# Designing a minibinder against Auxin-binding protein 1

The binder covers a surface of Auxin-binding protein 1 where leucine-bearing strands meet proline-containing loops, with charged residues around the edges. Both the structures and the binding outcomes described here come from computation, not measurement.

Target sequence: MTVLNIASIEKLSLPGLAHQTLAGPRDGLRSVEVWMQTIAPGAQTPRHRHACEEVIVVLRGSGTCEIDGEVLAFGPGSTIILPASVPHQIANTGADELHVIAALGAAPVTVETPAGERIELPWDQHRFSGQVAAG

Starting binder, 73 residues: MKLKRPYTPEDQELNLILTYMISFLMKEIRKYMPGDPLGERALAKMERLMEMLKNKDDPEEVKREFKEVKKEL

The two are predicted to dock like this:
């Protein structure tokens, strides 16, 4: 049993996106991950899917979510509900940083393109992620 | 080298995916292959690929070169 402060959790920065795994496999979880992400104005996630359900709570900022071809706007306090395996993309269409927290119903989470190709993420916590030439 | 054709939304999507995947592999190499000459050569090539993506060079060229770097490991 562990209590962590978000400020002490490693933050991974990529162009337009910052990520923290608030809780995941490295904390002993086997069925859920929780992510915190900051998305810069004009930036977006790739279109992707995963075999788990996801709920995204928008803490600050506004944007659009493309879910299986439908585009829906969101703002602070919105909850975005993503069924398993549904392709989706989050875009920050506002002028301020977009801050979201997400719960994902798997640990570890495997992210794929809509066509089913694995997208290895720099924050992956897969147990065997140290195998470089798995292909 | 700069892309001679307009940079399409499809190019932007591929650029983003490659940025994530190259960043992942660079992190894995730094963690599991410190000081390894193969790892050091791969990191140098991938740093060039990340620069190409930043400059909006042709992401299909980056994809082909990334595939070759992976085969060398």
């Amino acid at each position: 049993m562990t209590v962590l402060n978000i400020a002490s959790i490693e933050k991974l920065s990529l162009p337009g996106l910052a990520h923290q795994t608030l809780a995941g496999p490295r904390d002993g979880l086997r069925s859920v991950e929780v992510w915190m992400q900051t998305i810069a104005p004009g930036a977006q996630t790739p279109r992707h899917r995963h075999a788990c359900e996801e709920v995204i709570v928008v803490l600050r900022g506004s944007g659009t979510c493309e879910i299986d071809g439908e585009v829906l706007a969101f703002g602070p306090g919105s909850t975005i509900i993503l069924p398993a395996s549904v392709p989706h993309q989050i875009a920050n269409t506002g002028a301020d940083e977009l801050h979201v927290i997400a719960a994902l119903g798997a640990a570890p989470v495997t992210v794929e393109t809509p066509a089913g190709e694995r997208i290895e993420l720099p924050w992956d916590q897969h147990r065997f992620s140290g195998q470089v030439a798995a292909g | 080298m700069k892309l001679k054709r307009p940079y399409t939304p499809e190019d932007q999507e591929l650029n983003l995916i490659l940025t994530y995947m190259i960043s992942f592999l660079m992190k894995e190499i730094r963690k599991y292959m410190p000081g390894d000459p193969l790892g050091e050569r791969a990191l140098a090539k991938m740093e060039r690929l990340m620069e190409m993506l930043k400059n909006k060079d042709d992401p299909e060229e980056v994809k082909r070169e990334f595939k070759e770097v992976k085969k060398e490991l």

The binder's first helix lies across this surface. Its Glu13 and Leu16 meet the target loop around Pro46, Tyr20 sits among the target's Leu14, Pro46, Leu121 and Trp123, and Met21 and Phe24 cover the target's Glu120 to Pro122. Each design is made from, and compared with, the working design, meaning the best so far. Mutations always refer to the binder.

## The first helix and the Glu120 loop

E13R with F24I is predicted to impair binding. Glu13 originally hydrogen-bonds to the backbone of target Arg47, and Phe24 rests on the target's Glu120 loop. The mutant has no reliable placement, so repulsion between arginines and the loss of an aromatic face are only possible explanations.

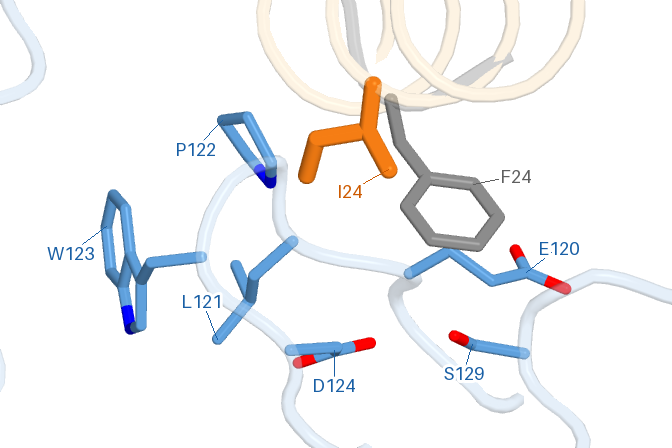
F24I beside target Glu120, Leu121 and Pro122, with the old side chain gray, the new one orange and target residues blue. Each close-up shows one of several predicted models, with close polar atoms joined by dashes; only those that persist from model to model count as bonds in the text.

For I17N, Y20W and F24M together, the predicted effect is negative. Ile17 only grazes target Pro46 and Thr113, whereas both aromatic residues lie against nonpolar surface. The new contacts are uncertain, and no single mutation can be blamed.

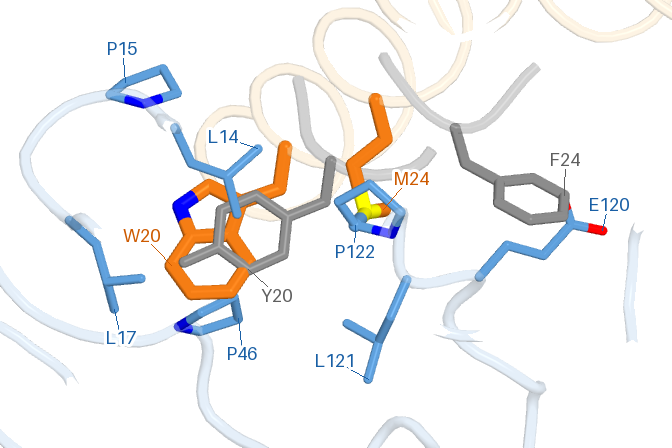
Y20W and F24M near target Leu14, Pro46, Leu121 and Pro122.

M21N with E28L is predicted to be harmful. Met21 leans on target Glu120, while Glu28 has no consistent partner. The shorter asparagine may fail to reach the loop, but the modelled complex is too uncertain to tell. The starting sequence remains the working design.

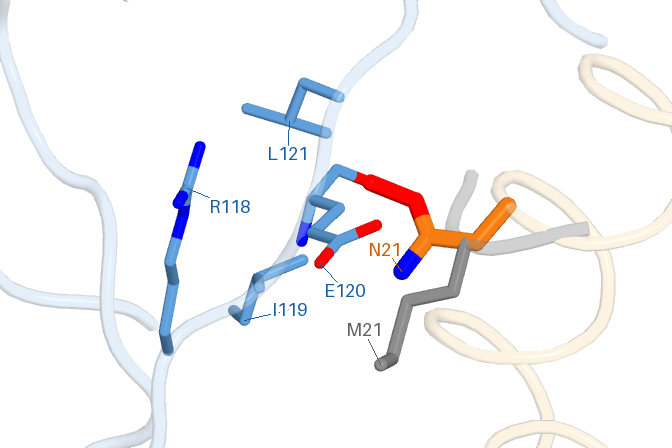
M21N alongside target Ile119, Glu120 and Leu121.

## Around target Pro46 and Arg47

E13D with L16I is predicted to improve binding greatly. Asp13 keeps the contact with target Pro46 and the backbone hydrogen bond to Arg47, and adds packing and a salt bridge with that arginine. Ile16 touches target Gln44 and Pro46, where leucine meets Thr45 and Pro46. The binder shifts, so its Glu10 also pairs with Arg47 while its Tyr20 leaves Pro46. The shorter acid plausibly fits the arginine better, though the two mutations are not tested separately. Both enter the working design.

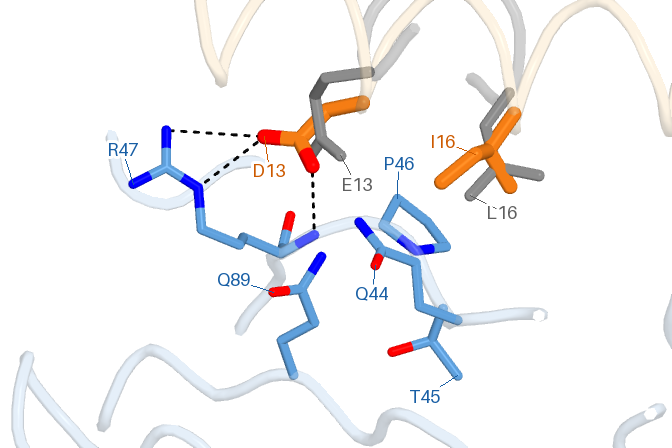
E13D and L16I with target Gln44, Thr45, Pro46 and Arg47.

Combining I16Y and S23F has a strongly negative predicted effect. Ile16 fits against the target's Pro46 loop and Ser23 against its Pro15. No dependable binding mode emerges, perhaps because one or both sites lack room for a ring.

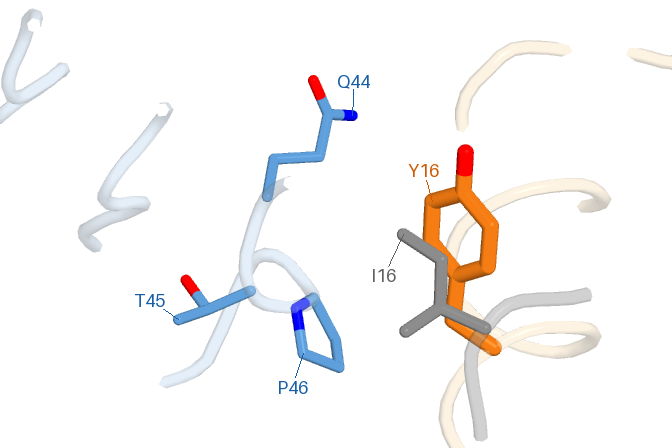
I16Y next to target Gln44, Thr45 and Pro46.

D13G with I17E is predicted to impair binding severely. Glycine removes the acid that pairs with target Arg47 and tends to destabilize helices. Glutamate puts a charge where Ile17 touches the target's nonpolar Pro46 and Ile119. Either could explain why the binder finds no clear position.

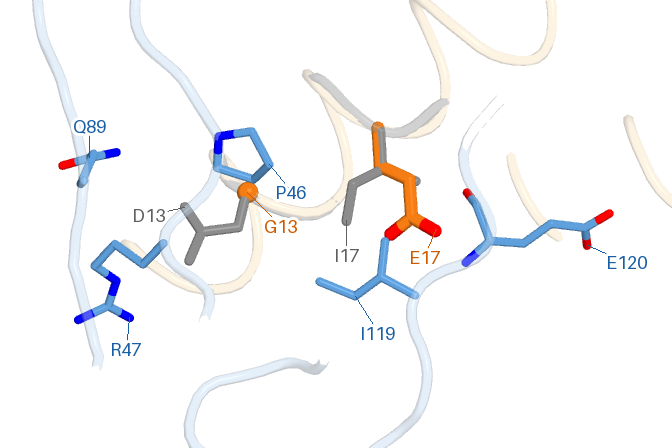
D13G and I17E near target Pro46, Arg47 and Ile119.

## The central patch and its flanks

Y20Q with S23A is predicted to be very harmful. In the working design, Tyr20 contacts target Leu14, Leu17, Pro122 and Trp123, and Ser23 touches target Pro15. Losing the ring from this hydrophobic patch is a plausible cause, although the mutant's contacts are unresolved.

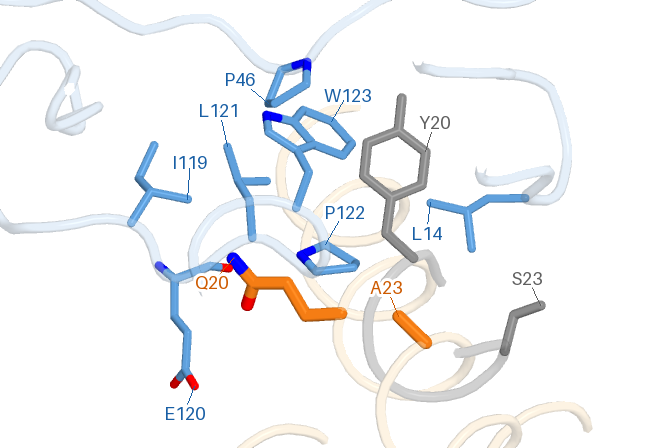
Y20Q and S23A with target Leu14, Pro122 and Trp123.

The predicted effect of D13E, S23Y and E28Y is strongly negative. This design lengthens the acid facing target Arg47, adds a ring beside target Pro15 and replaces a glutamate that just brushes target Val132. Its placement is unreliable, but the outcome fits a preference for short side chains at binder positions 13 and 23.

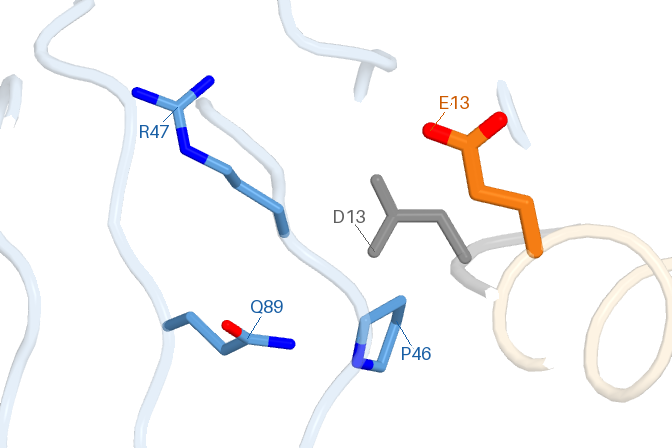
D13E beside target Pro46, Arg47 and Gln89.

Together, Y20Q, M21Q and R30E are predicted to impair binding sharply. They remove the central tyrosine and the methionine lying along target Glu120, Leu121 and Pro122; Arg30 has no regular partner. Lost nonpolar contact may be responsible, though there is no trustworthy structure to check.

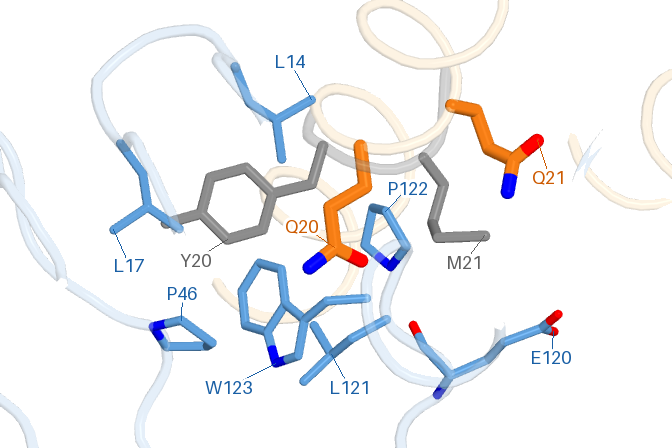
Y20Q and M21Q among target Leu14, Leu17, Glu120 and Pro122.

Together, M1S, Y20H and M21Q are predicted to improve binding. His20 keeps target Leu14 and Leu17, gives up Pro122 and Trp123, and hydrogen-bonds to the backbone of target Pro15. Gln21 trades methionine's packing for a backbone hydrogen bond to target Glu120, while binder position 1 stays off the interface. The binder shifts, bringing its Phe24 against target Gln125 and its Glu28 and Met33 against target Phe128. The hydrogen bonds and added contacts may outweigh the lost packing. All three mutations carry forward.

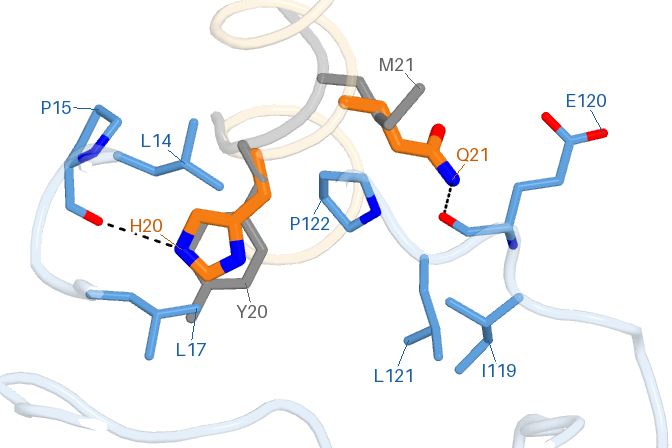
Y20H and M21Q with target Leu14, Pro15, Leu17 and Glu120.

## The edge near target Phe128

P9I, F24H and E28I make a design predicted to impair binding badly. Beforehand, Phe24 contacts target Leu12, Pro122 and Gln125, Glu28 meets target Phe128, and Pro9 skims target Arg47. The new arrangement is uncertain. Every design replacing Phe24 loses ground, suggesting that its nonpolar ring matters, but other mutations always accompany the change.

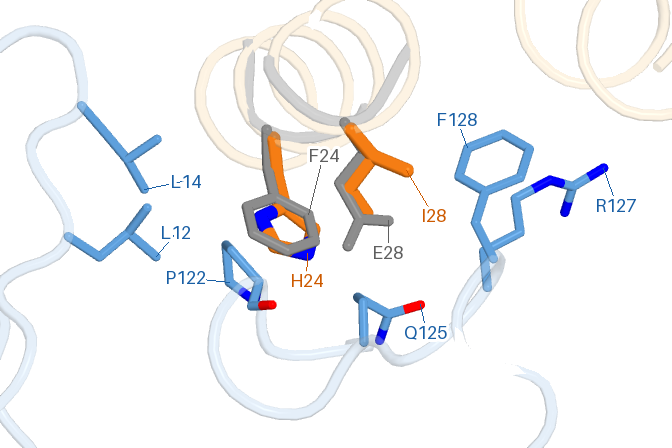
F24H and E28I near target Leu12, Pro122, Gln125 and Phe128.

## Between target Leu14 and Trp123

H20Q, S23A and E51K are predicted to be harmless, leaving binding about the same. Gln20 retains only target Leu14, Ala23 still touches target Pro15, and position 51, on the binder's second helix, has no steady partner. The contacts do not explain why losing histidine's hydrogen bond costs so little. Gln20 and Ala23 fare much worse in the earlier background, so context appears to matter. The working design is unchanged.

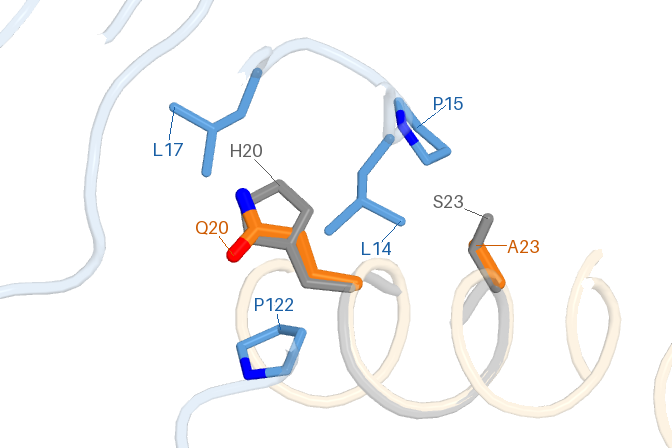
H20Q and S23A beside target Leu14, Pro15 and Leu17.

For I17V with H20W, the predicted effect is positive. Val17 preserves the contacts with target Pro46 and Ile119. Trp20 keeps both target leucines and the Pro15 backbone hydrogen bond, and also reaches target Pro46, Leu121, Pro122 and Trp123. Contacts with target Gln125 and Phe128 are lost elsewhere.

An indole offers a broad nonpolar face plus a hydrogen-bond donor, which probably suits this patch, though valine may contribute. The earlier loss with Trp20 may reflect its companion mutations or its different background. Both mutations join the working design.

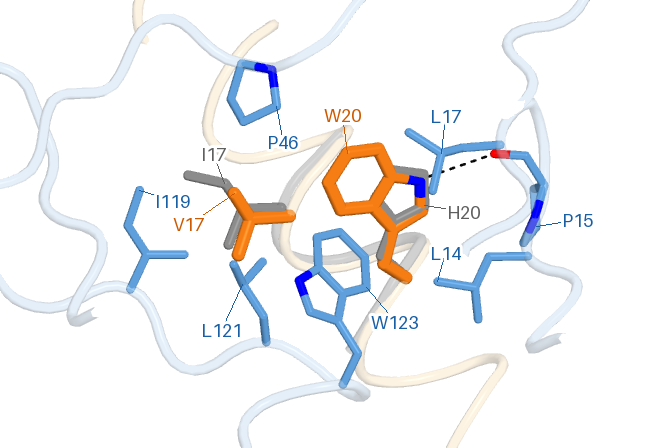
H20W and I17V amid target Leu14, Pro15, Pro46, Ile119 and Trp123.

W20Q, K27Q and R48K are predicted to be harmful. Of tryptophan's partners, Gln20 keeps only target Leu14. Gln27 preserves lysine's backbone hydrogen bond to target Ser13, and binder position 48 remains outside the interface. Contacts gained at target Gln125 and Phe128 apparently cannot compensate for the uncovered centre.

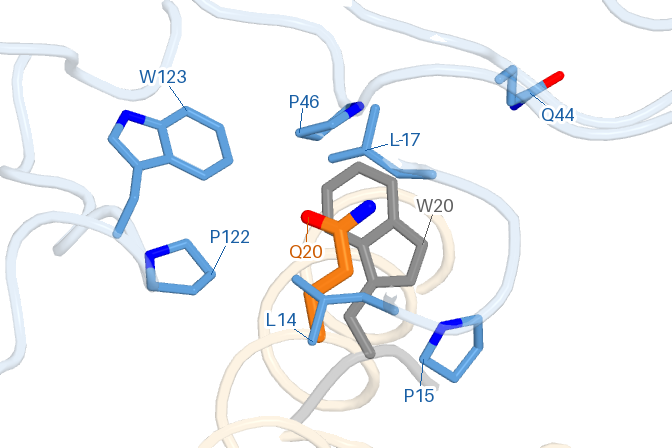
W20Q with target Leu14, Pro15, Pro46 and Trp123.

Pairing W20Q and K27Q with A44K instead also has a negative predicted effect. The contacts change in the same way, and binder position 44 has no consistent partner before or after. This points to the shared mutations, most plausibly the loss of tryptophan.

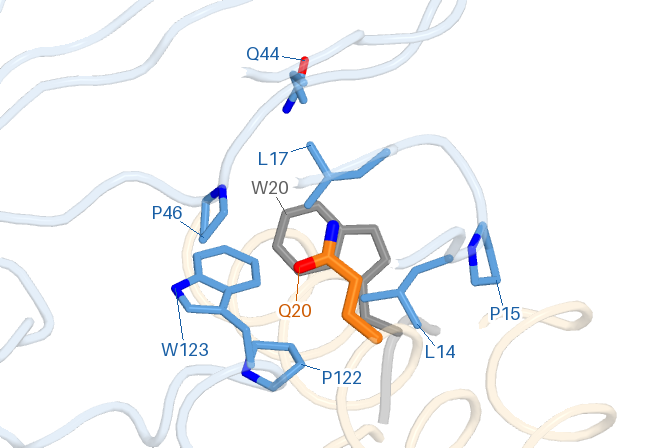
W20Q near target Leu14, Leu17, Pro122 and Trp123.

## The charged rim

D13N with K63L is predicted to impair binding greatly. Asn13 keeps aspartate's packing and backbone hydrogen bond but cannot form its salt bridge to target Arg47, and the bridge from binder Glu10 disappears too. Leu63, on the third helix, loses lysine's salt bridge to target Glu117. Charge pairing therefore seems important, although the two sites' contributions cannot be separated.

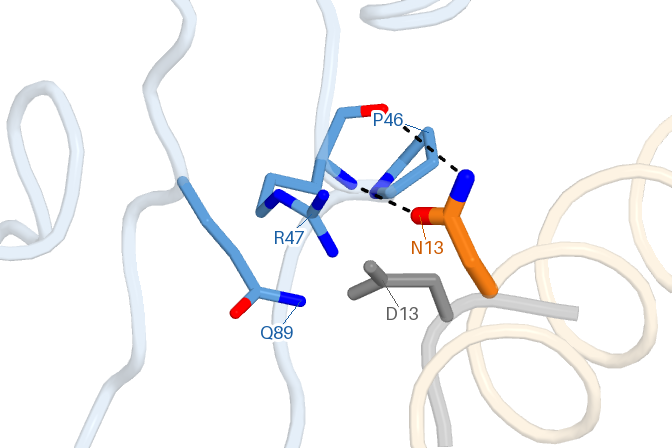
D13N beside target Pro46, Arg47 and Gln89.

## The whole interface

The best design carries M1S, E13D, L16I, I17V, Y20W and M21Q. Its interface is confidently modelled, and it is predicted to bind far better than the start.

Final sequence: SKLKRPYTPEDQDLNIVLTWQISFLMKEIRKYMPGDPLGERALAKMERLMEMLKNKDDPEEVKREFKEVKKEL

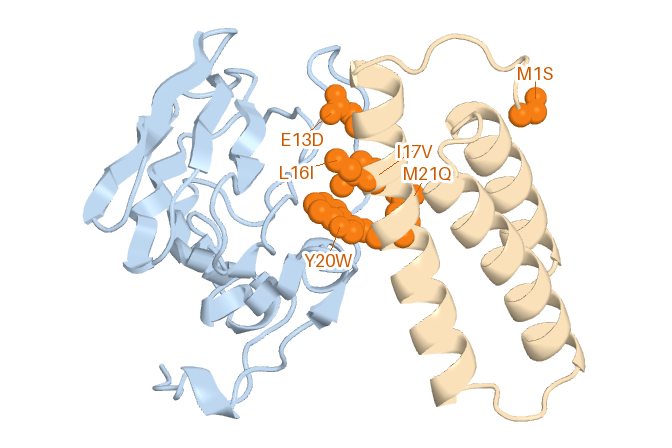
The final complex, with the target pale blue, the binder pale orange and side chains that differ from the start as orange spheres.

The predictions favor a helix with tryptophan at position 20, covering the target's hydrophobic centre and hydrogen-bonding to its Pro15 backbone. At the rim they favor complementary charges: binder Asp13 and Glu10 for target Arg47, and binder Lys63 for target Glu117. Branched nonpolar residues at binder positions 16 and 17 suit target Pro46, while compact ones at 19 and 23 suit target Pro15. Binder Phe24 covers target Leu12 and Pro122, and hydrogen-bond donors at binder positions 21 and 27 reach the target backbone.

Since the mutations come in groups, the cautions are inferences. The predictions favor avoiding a neutral, positive or longer side chain at binder position 13, bulky rings at 16 and 23, polar residues at 17, and the loss of Trp20 or Phe24.